The target is the RCK C-terminal domain-containing protein from Streptomyces, and the binder is a nanobody; residues are numbered sequentially along each chain.

Target sequence: MRLEVQVASGAGNLRSLQGWLRSDPQVRRSATVEVRGSSPRPGEMGTALDVLQLVTGNGWSAASFVLALVAWRQTRPQRPRVEIRRGDTVIILTDCLPEEIERATRALDADEGGEEEQAQ

Starting nanobody sequence: QVQLVESGGGLVQAGGSLRLSCAASGFTSSYSIEGWYRQAPGKEREFVAAIYRIGGGTYYADSVKGRFTISRDNAKNTVYLQMNSLKPEDTAVYYCAVWDFSGGPGGRFKKYWGQGTQVTVSS

Here is the predicted structure of the unmutated complex.
């Protein structure tokens, strides 16, 4: 699976995120993480934007990836907006509430969703 | 077998304070989010506060920011919600919740809810 991650506030955040994800044991074990240039969209002026490309392999955990992103975002003073693309699917992490994380995890997962249990 | 036990609810005057506790047993995952939701009569359950075990970040609903504080005692495996400057609109059943994202390949998660504790704020 190929994912592209874009973060607001420039290339410094993207490089910081690259290092963060490459240091996370579960992400590092199951995905390659690289900075790539992207083409400008029609009607845009200027240089292609850098993105973080992930190519996922065996043992991929969407939940581990999303939680690593959220943890990284907590270390940024401006809490940058994070956009994740999987083909035509676009996921935006804004408030990082538990429901956002559930939705993002399901959207980045090969399976149909999580399991819900009532504690007794 | 995961158990979540809430305590600390009760009746309090407006402007007062309460501290809710949620003691977890049978749960030790570091890939988790722990938090509080509330449900008033005739309304949908709404988010109150969460604490993320990885990174330790906290999140609050706008309606409680500056008044409520979530914290965690790792040794006791217990999450607290300190509620200050309480208002009648805070009256609800408060539920402890845990999202366990350690479900392995495929991004599965488990969500656990406590039984709830009543908080009533009189004017």
């Amino acid at each position: 699976m190929r994912l592209e991650v874009q973060v607001a506030s420039g290339a410094g955040n993207l490089r910081s995120l690259q290092g963060w994800l490459r240091s996370d044991p579960q992400v590092r074990r199951s995905a390659t993480v690289e900075v790539r240039g992207s083409s400008p969209r029609p009607g845009e002026m200027g240089t292609a934007l850098d993105v973080l490309q992930l190519v996922t392999g065996n043992g991929w955990s969407a939940a581990s990836f999303v939680l690593a992103l959220v943890a990284w975002r907590q270390t940024r003073p401006q809490r940058p907006r994070v956009e994740i693309r999987r083909g035509d699917t676009v996921i935006i992490l804004t408030d990082c509430l538990p429901e956002e994380i559930e939705r993002a995890t399901r959207a980045l997962d090969a399976d149909e969703g999580g399991e819900e249990e009532q504690a007794q | 077998q995961v158990q979540l036990v809430e305590s600390g609810g009760g009746l309090v005057q407006a402007g007062g304070s309460l501290r809710l506790s949620c003691a977890a047993s049978g749960f030790t995952s570091s890939y988790s989010i722990e938090g509080w939701y509330r449900q008033a009569p005739g309304k949908e359950r709404e988010f109150v506060a969460a604490i993320y075990r990885i990174g330790g970040g906290t999140y609050y609903a706008d309606s409680v920011k500056g008044r409520f504080t979530i914290s965690r005692d790792n040794a006791k495996n217990t999450v607290y919600l300190q509620m200050n400057s309480l208002k009648p609109e805070d009256t609800a059943v408060y539920y402890c919740a845990v999202w366990d994202f350690s479900g392995g390949p495929g991004g599965r998660f488990k969500k656990y809810w406590g039984q709830g504790t009543q908080v009533t704020v009189s004017s």

All structures here are computed models, and whether a swap helps or hurts binding is likewise a computed prediction that no experiment has checked.

The first design makes one swap in the binder's CDR3 loop, F109P. It is expected to be a stronger binder than the start, and becomes the current lead. The old Phe109 packs against the target's Glu102 and Gly114, and its backbone hydrogen-bonds with the backbone of Glu115. Pro109 instead rests on the target's Ala63 and Thr105. The binder also settles differently: its Ile33 gains Pro98, Ile54 gains Ala71, and the backbone of Phe101 pairs with that of Ser64. These added contacts may outweigh the lost ones.

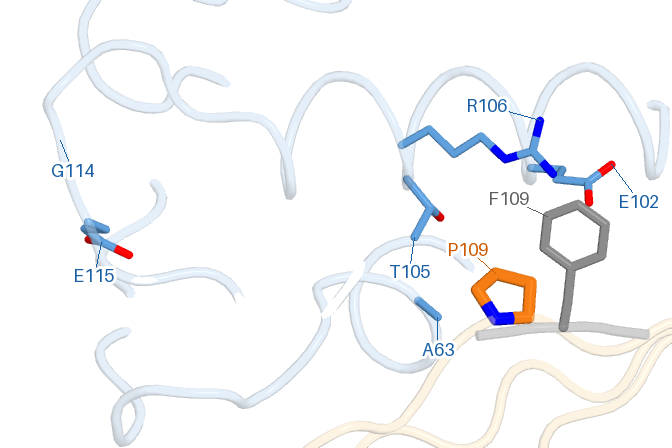
F109P, with the old side chain in gray, the new one in orange and target residues in blue, including Ala63, Glu102, Thr105 and Glu115. These views use one predicted model apiece and draw its polar contacts as dashes; the description keeps to bonds found in a majority of the models.

The next design pairs I33F in CDR1 with R108G in CDR3. It is expected to be a far weaker binder, so the current lead stays. In the lead, Ile33 sits against the target's Leu67 and Pro98, while Arg108 has no lasting contact. The model cannot place the new binder reliably, so there are no new contacts to compare. Phe is bulkier than Ile and may not fit that space, but the two swaps came together and neither can be blamed alone.

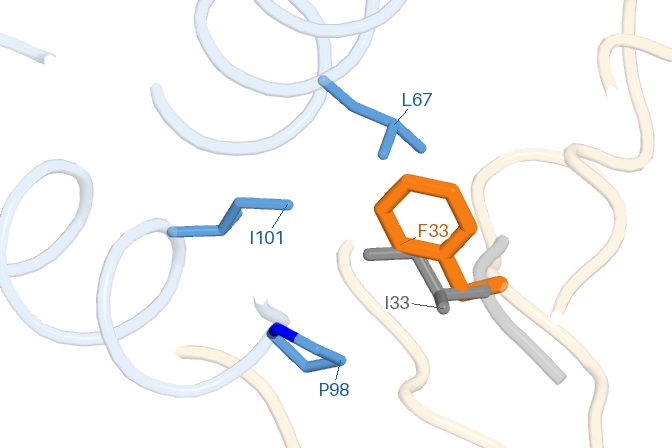
I33F beside the target's Leu67, Pro98 and Ile101.

Two CDR3 glycines change in the following design, G103M and G106Y. The prediction is a weaker binder, and the lead is kept. Gly103 gives a backbone hydrogen bond to the target's Gln26, and Gly106 a backbone-to-backbone one with Gly59. Both are lost: Met103 only grazes Ser64, and Tyr106 only grazes Gly59. Trp99 does gain a hydrogen bond to Glu102, but that does not seem to make up the difference. Larger side chains probably keep this part of the loop from lying as close.

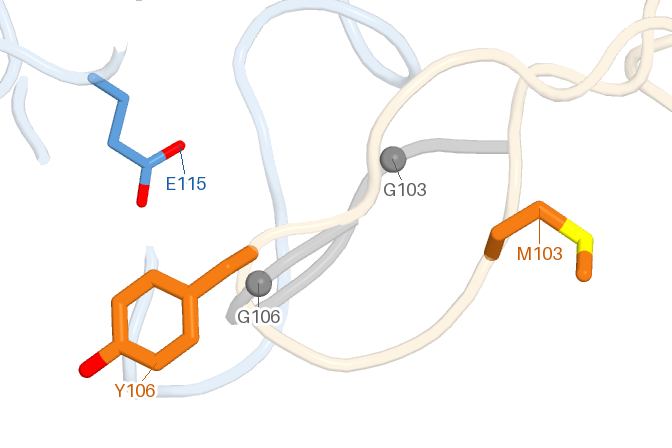
G103M and G106Y, the old binder laid onto the new pose, with the target's Glu115.

Now come G57T in CDR2 and F101M in CDR3. This design is expected to bind far more weakly, and it is dropped. Gly57 makes only light contact with the target's Gln74. Phe101 does much more, packing on Ala63, Leu67, Ile101 and Glu102 while its backbone bonds with that of Ser64. The model finds no dependable placement for the double variant. Met is greasy but not aromatic, which may matter at 101, though Thr57 could share the blame.

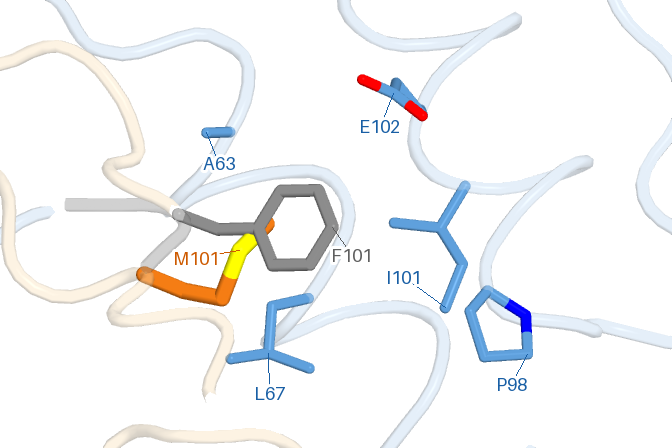
F101M among the target's Ala63, Leu67, Pro98, Ile101 and Glu102.

Y31F in CDR1 and Y52D in CDR2 are tried together. Again the expectation is a far weaker binder, and the lead does not change. Tyr31 hydrogen-bonds to the target's Asp24 and to the backbone of Gln26, and packs on both residues and Ser64. Tyr52 packs on Leu67, Val70 and Ile101 and hydrogen-bonds to the backbone of Cys96. No trustworthy pose emerges for the pair. Phe31 has no hydroxyl to hydrogen-bond with, and Asp52 puts a charge among greasy residues; either could be at fault.

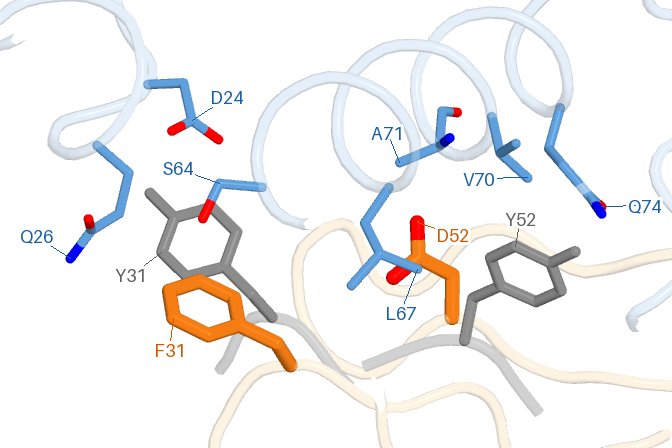
Y31F and Y52D, with target residues including Asp24, Gln26, Leu67 and Val70.

Tyr52 changes again in the next design, Y52V, this time with R108Y in CDR3. It too is predicted to be a far weaker binder and is not carried forward. The lead's Tyr52 contacts are those just described, and Arg108 still has no steady partner on the target. Once more the model cannot settle on a pose. Val is greasy enough for the site but small, and it cannot make Tyr's hydrogen bond to Cys96, which is a plausible reason, if not an isolated one.

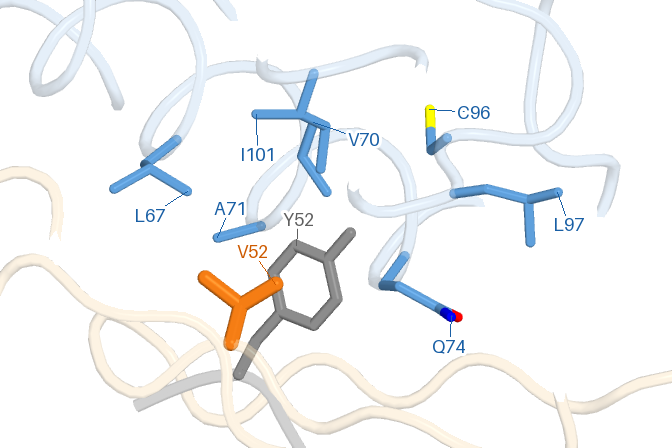
Y52V near the target's Leu67, Val70, Cys96 and Ile101.

I54R in CDR2 is combined with P105V in CDR3. The result is expected to be a stronger binder than the lead, and takes its place. Ile54 packs on the target's Ala71; Arg54 instead forms a salt bridge, a pairing of opposite charges, with Asp24. Pro105 gives up its packing on Trp60, and Val105 finds no steady contact. As the binder shifts, Tyr31 loses Asp24, while Ile33 gains Ile101, Trp99 gains Glu99 and Phe101 gains Thr105. The new charge pair is a likely contributor, but the swaps were not tested apart.

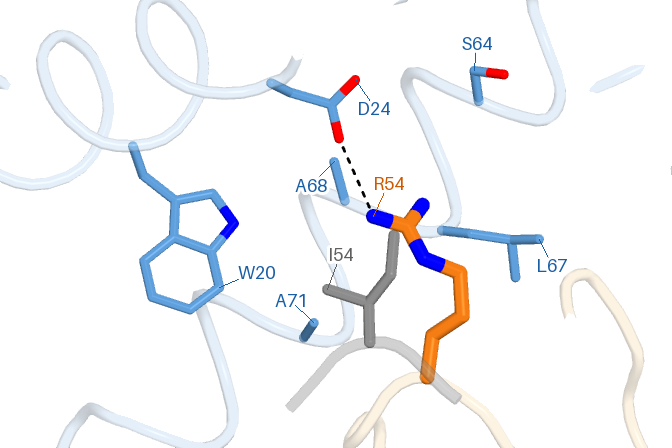
I54R with target residues including Asp24, Leu67, Ala68 and Ala71.

Another aliphatic residue is tried at position 52, Y52I, alongside K111R in CDR3. This design is expected to be a weaker binder, so the lead remains. Ile52 still packs on Val70 and picks up Ala71, but loses Leu67, Ile101 and the hydrogen bond to the backbone of Cys96. Arg111 keeps the salt bridge that Lys111 makes with Glu102. Since that charge pair survives, the lost Tyr52 contacts look the likelier cause, although the pose also shifts and Gly107 loses its backbone hydrogen bond to Thr105.

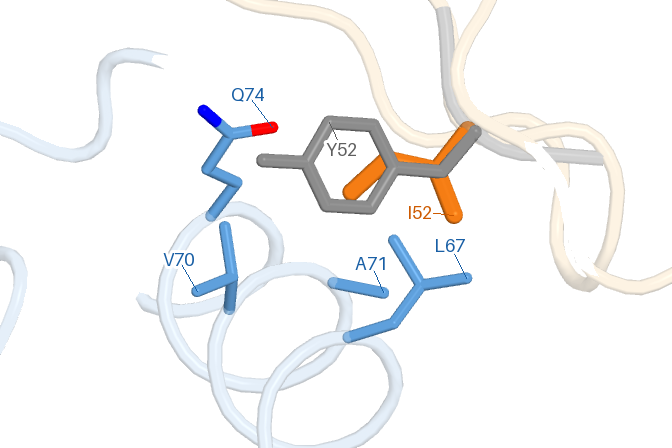
Y52I, the old binder laid onto the new pose, with the target's Leu67, Val70, Ala71 and Gln74.

The next pair is Y59D in CDR2 and G107R in CDR3. It is expected to be a far weaker binder and goes no further. Tyr59 hydrogen-bonds to the target's Gln74 and packs on Asp95 and Cys96, while the backbone of Gly107 hydrogen-bonds to Thr105. The model offers no reliable pose for the variant. Asp59 would bring a negative charge close to the target's own Asp95, a probable source of repulsion, but Arg107 may do harm as well.

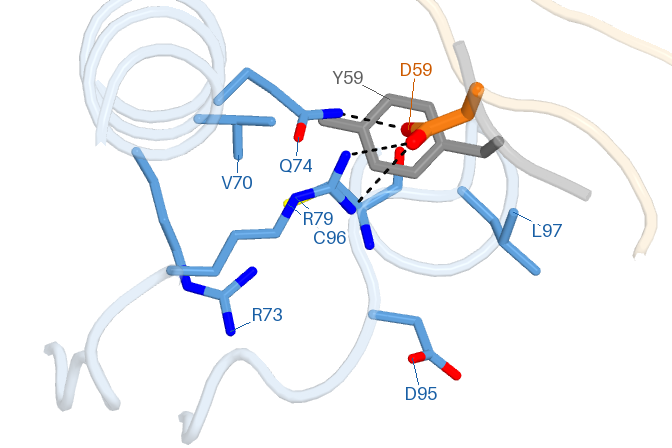
Y59D, with target residues including Gln74, Asp95, Cys96 and Leu97.

Two CDR3 aromatics are swapped in the following design, W99R and F101Y. It is expected to be a far stronger binder and becomes the current lead. Trp99 packs on the target's Pro98, Glu99 and Glu102; Arg99 keeps Pro98 and forms salt bridges with both glutamates. Tyr101 still packs on Ala63, Leu67 and Thr105, and its side chain adds a hydrogen bond to the backbone of Glu102. Arg108 also gains a salt bridge with Glu112. A positive charge suits two neighboring acids, though the gain cannot be divided between the swaps.

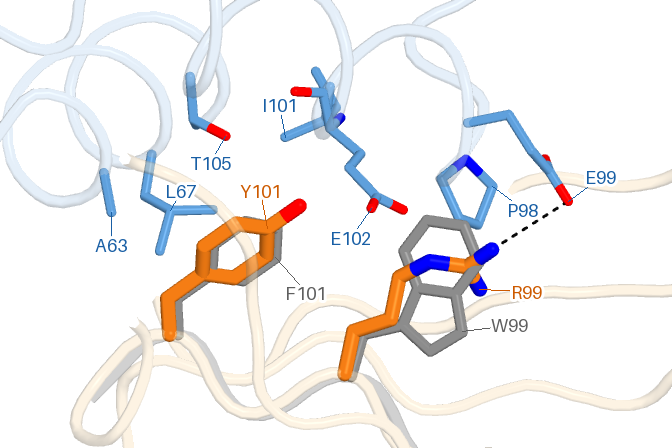
W99R and F101Y, with target residues including Pro98, Glu99, Glu102 and Thr105.

G55A in CDR2 joins G107M in CDR3. The prediction is a far weaker binder, and the lead holds. Gly55 only brushes the target's Ala71 and Gln74, while the backbone of Gly107 hydrogen-bonds to Thr105. The variant has no pose the model can trust. Met is much larger than Gly and may crowd the contact at 107, but Ala55 is not cleared.

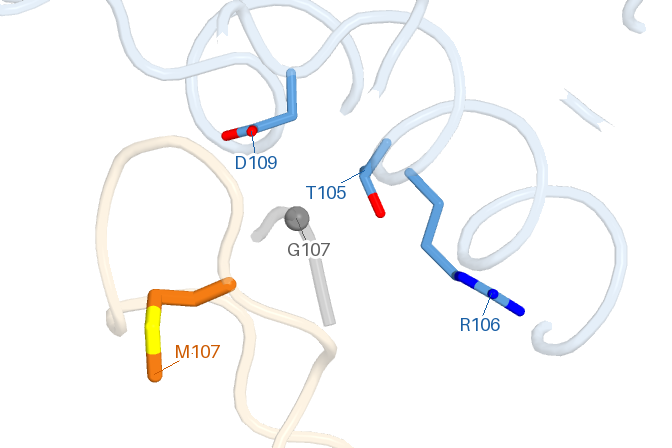
G107M, laid onto the earlier design's pose, with the target's Thr105, Arg106 and Asp109.

G107Q then tests position 107 alone. It is expected to be a far weaker binder, and is set aside. The lead's backbone hydrogen bond from Gly107 to Thr105 is again at stake, and again no dependable pose results. With no second swap involved, the loss belongs to Gln107. A polar side chain does no better here than the greasy or charged ones, which suggests that size is the problem.

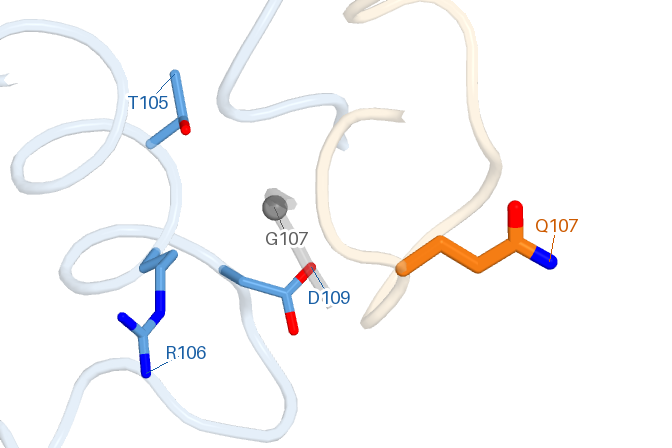
G107Q, laid onto the earlier design's pose, with the target's Thr105, Arg106 and Asp109.

The neighboring glycine is changed by itself in G106L. This design, too, is expected to bind far more weakly, leaving the lead in place. Gly106 only lightly touches the target's Arg106, Asp109 and Glu112, and Leu106 does little more, grazing Ser61, Asp109 and Glu112. The clearer change is nearby, where the binder's Arg108 loses its salt bridge with Glu112. The bulkier Leu may disturb the loop, but the contacts only partly explain so large a drop.

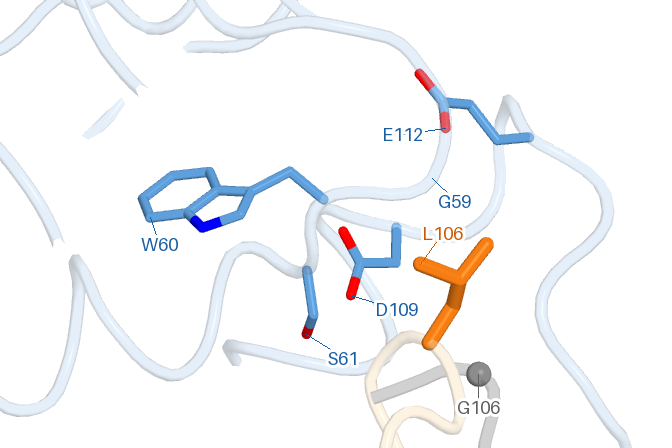
G106L, with target residues including Ser61, Asp109 and Glu112.

Y52L in CDR2 and R99N in CDR3 come next. The pair is expected to be a far weaker binder, and is not kept. Leu52 packs on the target's Val70 and Ala71 but loses Leu67, Ile101 and the hydrogen bond to the backbone of Cys96. Asn99 merely grazes Pro98, and both of Arg99's salt bridges disappear, as does the one between Arg108 and Glu112. Asn carries no charge to offer the glutamates, so both positions plausibly contribute.

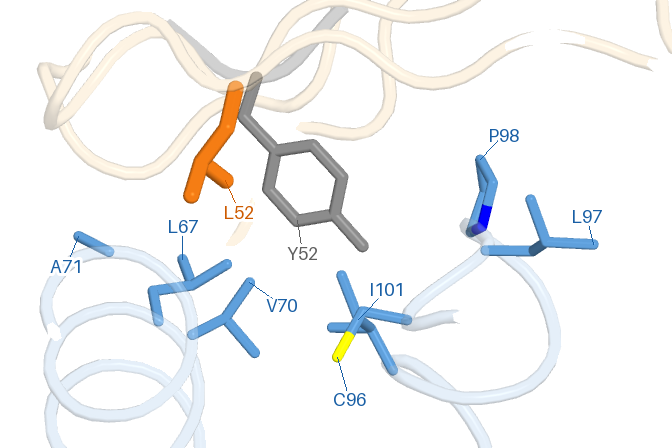
Y52L, with target residues including Leu67, Val70, Cys96 and Ile101.

Y59I is tested alone in CDR2. It is expected to be a weaker binder than the lead, which stands. Ile59 packs on the target's Cys96 and Leu97, but Tyr59's hydrogen bond to Gln74 and its packing on Asp95 are gone. Arg108 also loses Glu112. Ile can fill greasy space but cannot hydrogen-bond through its side chain, which probably accounts for part of the loss.

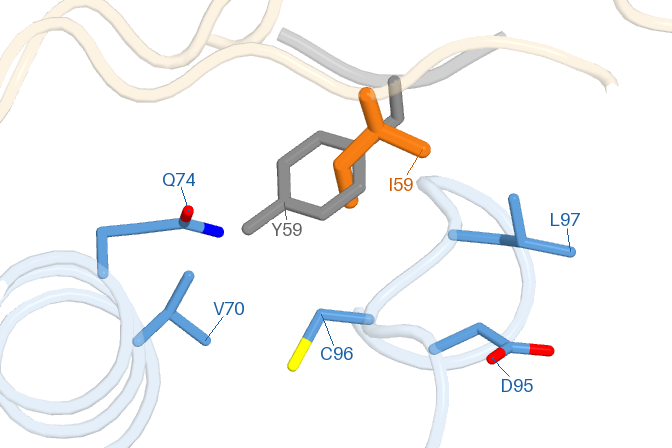
Y59I, with target residues including Gln74, Asp95, Cys96 and Leu97.

Two CDR3 arginines change in R99K and R108H. The design is expected to be a weaker binder, and the lead is retained. Lys99 keeps the salt bridge with the target's Glu102 but loses the one with Glu99 and the packing on Pro98. His108 still packs on Arg106, but no longer pairs with Glu112. Fewer charge pairs fit the weaker prediction, though the two swaps cannot be separated.

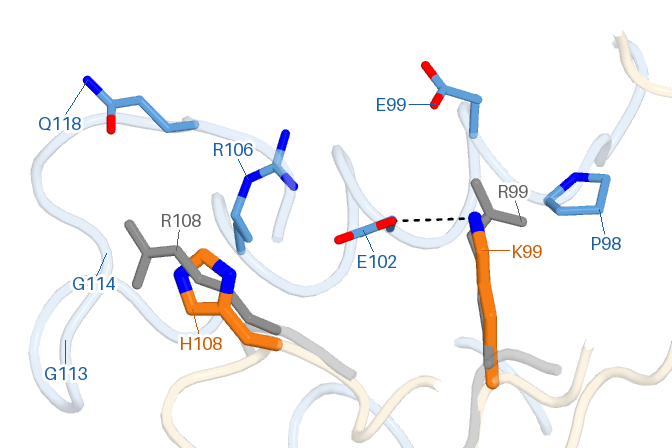
R99K and R108H, with target residues including Pro98, Glu99, Glu102 and Arg106.

The best design overall is therefore the one carrying F109P, I54R, P105V, W99R and F101Y, and it is expected to be a far stronger binder than the start.

Final nanobody sequence: QVQLVESGGGLVQAGGSLRLSCAASGFTSSYSIEGWYRQAPGKEREFVAAIYRRGGGTYYADSVKGRFTISRDNAKNTVYLQMNSLKPEDTAVYYCAVRDYSGGVGGRPKKYWGQGTQVTVSS

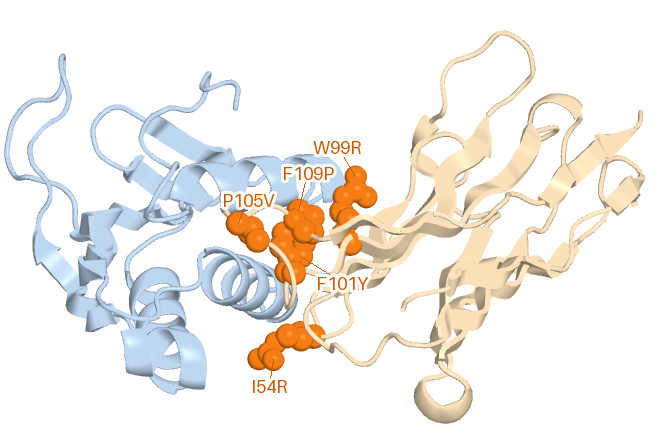
The whole final complex, target in pale blue and binder in pale orange, with side chains that differ from the start shown as orange spheres.

What the predictions favor on this target is a greasy center ringed by positive charge. At the center, the target's Leu67, Val70 and Ile101 call for Tyr at binder position 52, which also reaches the backbone of Cys96. Val, Ile, Leu and Asp all fare worse there, though always alongside another swap. Tyr59 is better supported: Ile alone is predicted to weaken binding, and Asp does badly in a pair. Position 101 favors an aromatic, with Tyr in the final design and Met in a failed pair. Ile33 fits against Leu67, Pro98 and Ile101, and Phe there is doubtful.

Around that center, the target's acids favor basic side chains. Arg99 serves Glu99 and Glu102, and neither Lys nor Asn matches it in the pairs tried. Arg54 reaches Asp24, Arg108 reaches Glu112, and Lys111 holds Glu102, where Arg keeps the same contact.

The CDR3 glycines are best left alone. At 107, Gln by itself is predicted to be very damaging, and Met and Arg fail in pairs. At 106, Leu by itself is also very damaging. Pro109, by contrast, is favored over Phe on its own evidence. The things to avoid are bulk at 106 and 107, loss of positive charge at 99, and, more tentatively, negative charge at 52 or 59.